Redesigning a minibinder for a ferritin-like protein

The target is a ferritin-like domain-containing protein from an Acidobacteriaceae bacterium.

Target sequence: MRVQSVDQLFLHGLTYVYDAEKQLTEALPKMAEAAENPQLRQAFEQHLSETKEHVGRSEEIFKRMNQQPQANPNAILKQMRQEAEQMIQNTDQGPVRDAALIVAGNQVEHFEMACWGSLRTFAKLLGKEDVADIIQKTLDEEKQADAKLTQIGEQQVNIQALHKSASASAGAR

Starting binder sequence: GSDDDDDDDDDDNDELYDALYDALEMIAMMYMMLQELLEEMIEEGASEESIEEVEFQIEMLGAAYETVANMLENLERNQ

Predicted starting complex, target first:
Amino acid sequence: MRVQSVDQLFLHGLTYVYDAEKQLTEALPKMAEAAENPQLRQAFEQHLSETKEHVGRSEEIFKRMNQQPQANPNAILKQMRQEAEQMIQNTDQGPVRDAALIVAGNQVEHFEMACWGSLRTFAKLLGKEDVADIIQKTLDEEKQADAKLTQIGEQQVNIQALHKSASASAGAR
Amino acid sequence: GSDDDDDDDDDDNDELYDALYDALEMIAMMYMMLQELLEEMIEEGASEESIEEVEFQIEMLGAAYETVANMLENLERNQ
């Protein structure tokens, strides 16, 4: 598609990230079900609730731009989901799968932060401060979801180290 | 409906290639637009905070670009 202006780039990008949010509402329950760690499962379930709100906010942004909501299939999110599904199929439920799910979640959140952050900047350039404020709420929630996954991963690693120090302390390092 | 297994596999990969190339092009356009904005902000003496915010977004887009480029390379290798 040929894009010739900031407002065309904004609207084009919005269609992709809108679809990404919709896809994520389908992916997050599967990730939660696959997770063993209860904090990780709860993090995916909480983010599902946030992501459903992001879908609604995306539709509100379209409305404020005098556009009808339109989803353009996001192949990047689809590919990330397929890779996560392959990791689930190739791991048993447990800490190794949980680590893989955290990496997959971080990758998705970083992608969403890149897209939403750029769209917020474009909204400001277009003089649409109300739209930029809506995007900021979504961006803050994506940043928090990403940080929470990282924190769970660090806590899970610490728990694994404590359990293994009793049996492997003689060979550690 | 009437097509068999082999046709579906090849068609799916071609459509995935096209969709990923379109997404990569969108990321590249966002990246170039933010680079042009950053250059203008520096020339006009924008605040350090505003410049750092745009620099961070450019960095995030660069990482996203690399992720998609790796997906495309993996698809090309698998044919």

The structures and binding effects described here may be plausible, but all are computed and none is measured.

With the starting binder as our template, what does tyrosine in place of Leu37, on its first helix, do?

Prediction: The mutant ranks about the same, and the template stays. Neither version can be placed on the target with confidence, so there are no contacts by which to judge the aromatic ring.

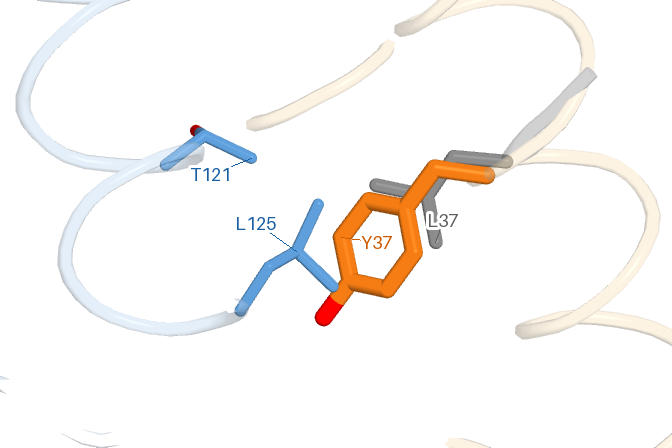
Tyrosine in place of Leu37 near target Thr121 and Leu125, with the old side chain gray, the new one orange and target residues blue. Throughout, dashed lines are the polar contacts of just the one model drawn; the description keeps to bonds found in a majority of the models.

What about isoleucine in place of Ala64, on the binder's second helix?

Prediction: The ranking hardly moves, and alanine is kept. Isoleucine offers more hydrophobic surface, but how the binder sits on the target remains uncertain.

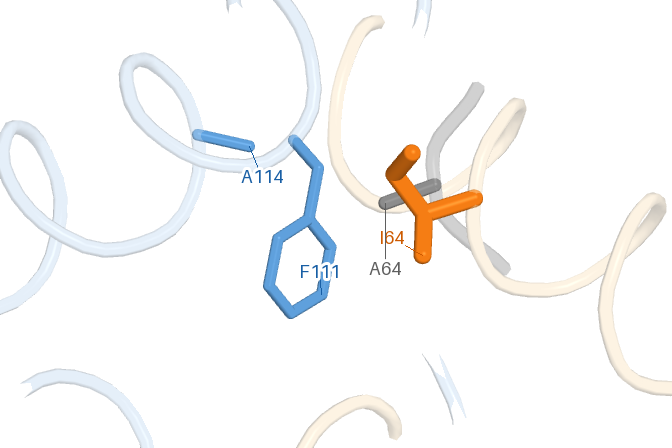
Isoleucine in place of Ala64, with target Phe111 and Ala114.

How does the binder fare with leucine in place of Glu25, on the first helix?

Prediction: This replacement is predicted to be harmless but no help, and is not adopted. Trading a negative charge for a greasy side chain still yields no dependable model of the complex.

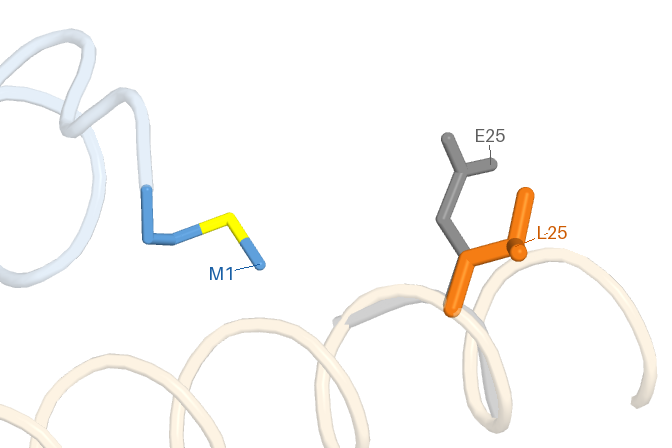
Leucine in place of Glu25, beside target Met1.

And the opposite trade on the same helix, glutamate in place of Leu20?

Prediction: The mutant ranks worse, so leucine stays. A useful hydrophobic side chain may have been lost, though with neither binder reliably positioned, that is only a guess.

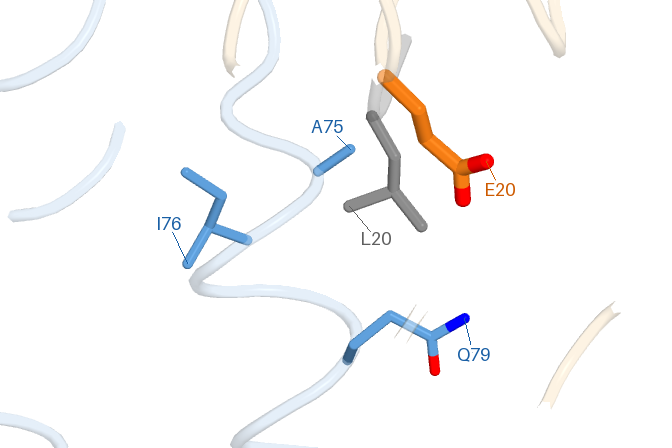
Glutamate in place of Leu20, with target Ala75, Ile76 and Gln79.

What happens with phenylalanine in place of Leu34 on the first helix, plus phenylalanine in place of Met60 and valine in place of Ala64 on the second?

Prediction: The combination is predicted to impair binding and is dropped. Each replacement adds bulk, but the binding geometry is unresolved before and after, and none can be blamed individually.

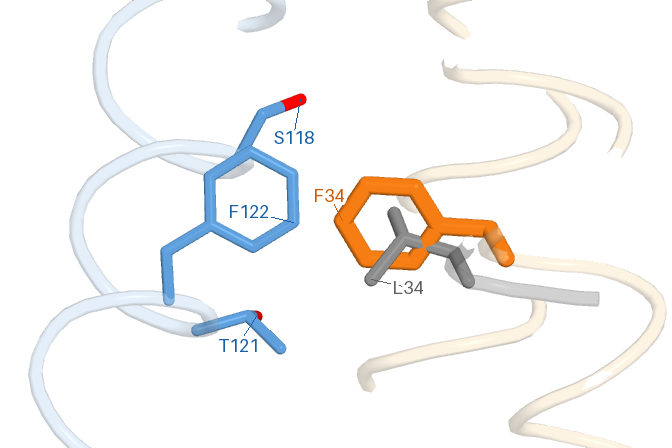
Phenylalanine in place of Leu34, with target Ser118, Thr121 and Phe122.

What do you expect from asparagine in place of Gln57, on the second helix?

Prediction: This mutant ranks better and becomes the template. The binder now takes up a credible position, with Asn57 lying against target Gly117 and hydrogen bonding to the backbone of Gly117 and Ser118. Glycine has no side chain, so a neighboring helix can approach it closely. Asparagine keeps glutamine's amide on a stalk one carbon shorter, which probably suits the narrow gap.

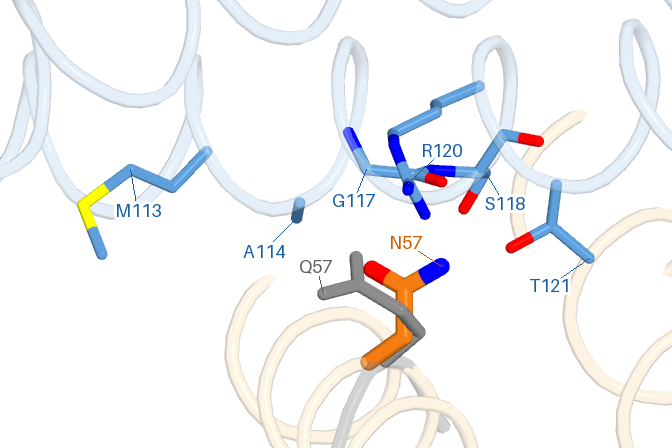
Asparagine in place of Gln57, with target residues including Ala114, Gly117 and Ser118.

Does isoleucine in place of Leu16, early in the first helix, make a difference?

Prediction: Binding is predicted to be essentially unchanged, and the template stands. Leu16 only grazes target Ala75 and Gln79, and isoleucine grazes Gln79 alone. Elsewhere, binder Met26 loses contact with target Gly13. Position 16 seems too peripheral for its branching to matter much.

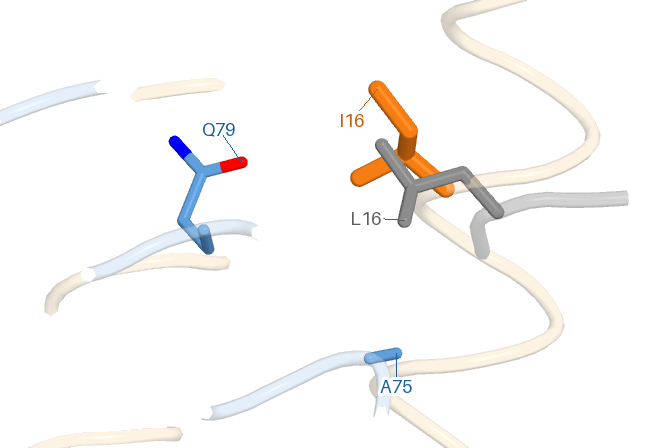
Isoleucine in place of Leu16, with target Ala75 and Gln79.

How does the second helix take to tyrosine in place of Met60?

Prediction: The mutant is expected to be a weaker binder and is set aside. Met60 rests against target His110, Met113 and Ala114, whereas the tyrosine version has no trustworthy placement. A flexible methionine can presumably follow this helical surface in a way that a rigid ring cannot.

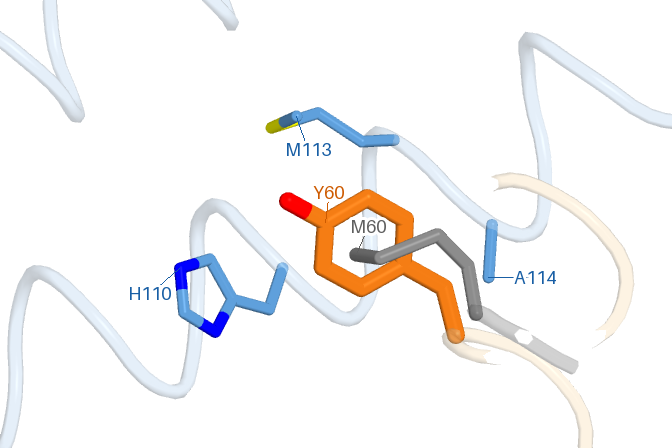
Tyrosine in place of Met60, with target His110, Met113 and Ala114.

One position along, what comes of phenylalanine in place of Leu61?

Prediction: It is predicted to destabilize the complex severely, so leucine remains. Leu61 sits against target Ala114, and with phenylalanine the arrangement of the two proteins becomes uncertain. Alanine lets helices pack closely, which may leave no room for the larger ring.

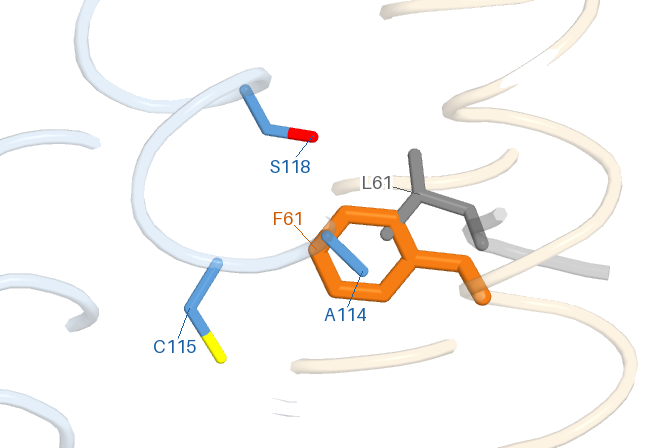
Phenylalanine in place of Leu61, with target Ala114, Cys115 and Ser118.

Back on the first helix, what is the effect of leucine in place of Met29?

Prediction: The mutant ranks level with the template and is not kept. Methionine reaches Met1 and Val3 in the target's N-terminal loop, while leucine meets the helical Leu9 instead. One hydrophobic contact appears to make up for another.

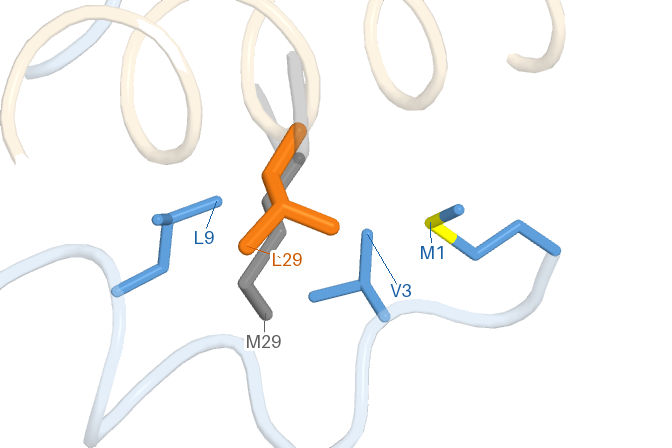
Leucine in place of Met29, with target Met1, Val3 and Leu9.

What if the first helix carries arginine in place of Leu37?

Prediction: The replacement is predicted to be harmless, with no gain to carry forward. Both side chains lean on target Leu125, although binder Met26 again parts from target Gly13. Arginine's hydrocarbon stem may stand in for leucine while its charged tip stays in water.

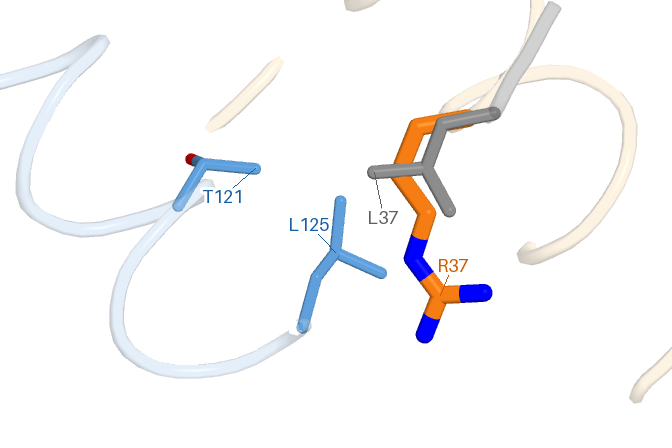
Arginine in place of Leu37, with target Thr121 and Leu125.

Where would you rank a mutant with glycine in place of Ala19 and isoleucine in place of Leu20 on the first helix, and histidine in place of Met71 on the second?

Prediction: It ranks far worse and is discarded. In the template, Ala19 brushes target Ala75, Leu20 covers target Ala75 and Ile76, and Met71 lies against target Gln79 and Met80. The mutant cannot be positioned reliably. Glycine can loosen a helix, isoleucine alters the shape and histidine adds polarity, so any of them could contribute.

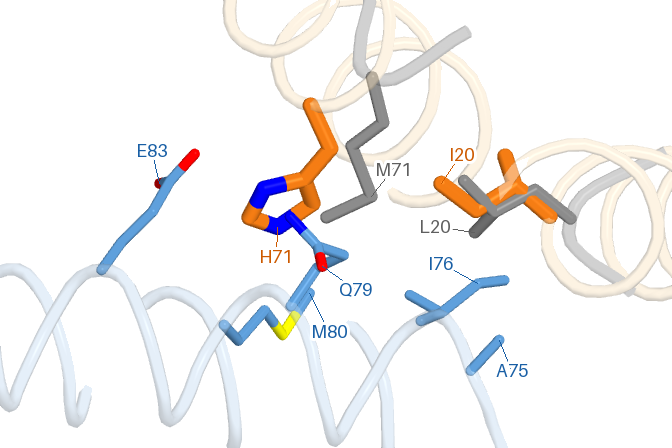
Histidine in place of Met71 and isoleucine in place of Leu20, with target Ala75, Ile76, Gln79, Met80 and Glu83.

What does glycine in place of Ala23 do, within the first helix?

Prediction: It is predicted to improve binding greatly, and this mutant becomes the template. Ala23 presses against target Ile76, whereas Gly23 only skims Ile76 and Tyr16. Binder Met60 also loses its contact with target Met113. These lighter contacts do not explain the gain. Perhaps removing the methyl group lets the helix settle more comfortably beside bulky target residues, outweighing glycine's usual cost to a helix.

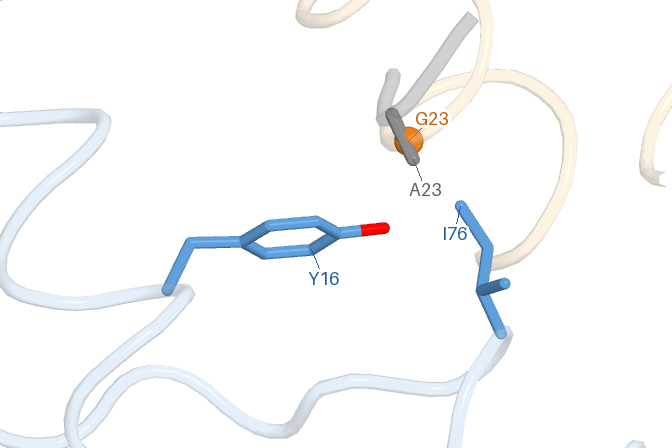
Glycine in place of Ala23, with target Tyr16 and Ile76.

How about aspartate in place of Glu73, late in the second helix?

Prediction: The ranking is much the same, and glutamate stays. Neither residue keeps a lasting contact with the target and both are negative, so the interface probably sees little difference.

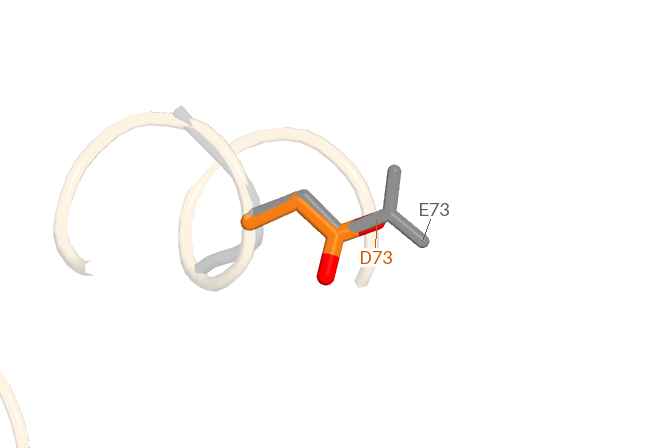
Aspartate in place of Glu73, with no target residue near enough to draw.

Nearby, what follows from glutamate in place of Met71?

Prediction: This replacement is predicted to be very harmful and is rejected. In the current template, Met71 nestles among target Ile76, Gln79 and Met80, but with glutamate no convincing complex emerges. The likely reason is the cost of pulling a charged group out of water and onto a largely hydrophobic patch.

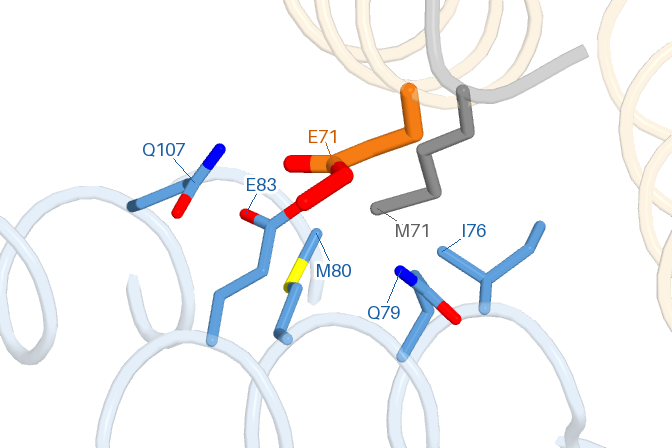
Glutamate in place of Met71, with target Ile76, Gln79, Met80, Glu83 and Gln107.

What results from lysine in place of Ala19, leucine in place of Met26 and phenylalanine in place of Met30, all on the first helix?

Prediction: Together they are predicted to stabilize the complex, and all enter the template. Lys19, like the alanine, only brushes target Ala75. Met26 touches target Leu9, His12 and Gly13, while Leu26 touches Gly13 and Tyr16. Phe30 keeps methionine's target partners, Leu9, Ser118 and Phe122, and binder Met33 loses target Val6. The new ring may fill the space beside Phe122 better, or leucine may suit Tyr16, but no mutant separates these effects.

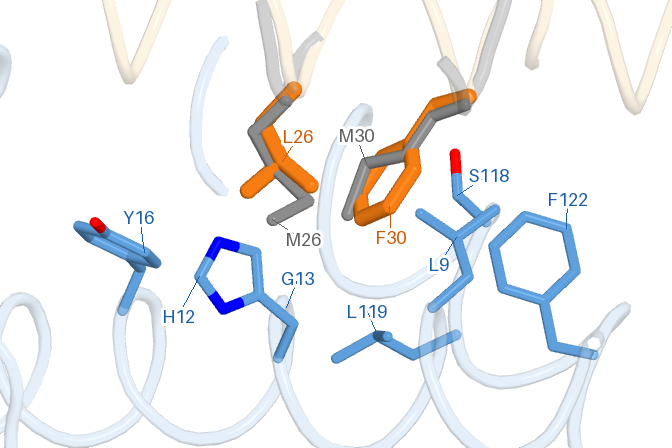
Phenylalanine in place of Met30 and leucine in place of Met26, with target residues including Leu9, Gly13, Tyr16, Ser118 and Phe122.

That mutant is the best design overall. It carries Lys19, Gly23, Leu26, Phe30 and Asn57, ranks far better than the start, and has a confidently predicted interface.

Final binder sequence: GSDDDDDDDDDDNDELYDKLYDGLELIAMFYMMLQELLEEMIEEGASEESIEEVEFNIEMLGAAYETVANMLENLERNQ

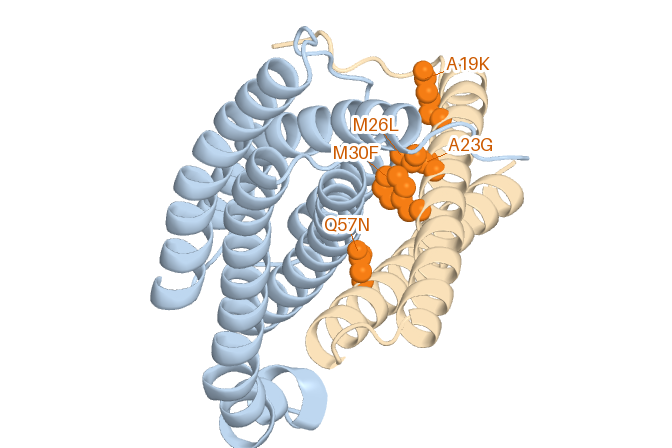
The whole final complex, with the target pale blue, the binder pale orange and side chains that differ from the start as orange spheres.

So what does this target want from a binder? The predictions favor two helices presenting a mostly hydrophobic face. On the first, Leu20 meets target Ala75 and Ile76, and Leu26 meets target Gly13 and Tyr16. Binder Met29, Phe30 and Met33 gather around target Leu9, the latter two also reaching Phe122. Binder Leu34 lies on target Ser118 and Thr121, and Leu37 on target Leu125. On the second helix, Phe56, Met60 and Leu61 together cover target His110, Met113 and Ala114, while Val68 and Met71 share the patch around target Ile76.

Polar side chains have specific places within that face. Position 57 favors the short amide of asparagine, which in the final model hydrogen bonds to the backbone of target Ala114 and Ser118 and to the Ser118 side chain. Binder Glu53 forms a modelled salt bridge with target Arg120, although no mutant tests its worth.

The predictions also favor glycine over alanine at binder position 23, and tolerate the replacements tried at 16, 29, 37 and 73. They argue against aromatic rings at 60 and 61, where methionine and leucine rank better, and against negative charge at 20 and 71, where they prefer hydrophobic side chains.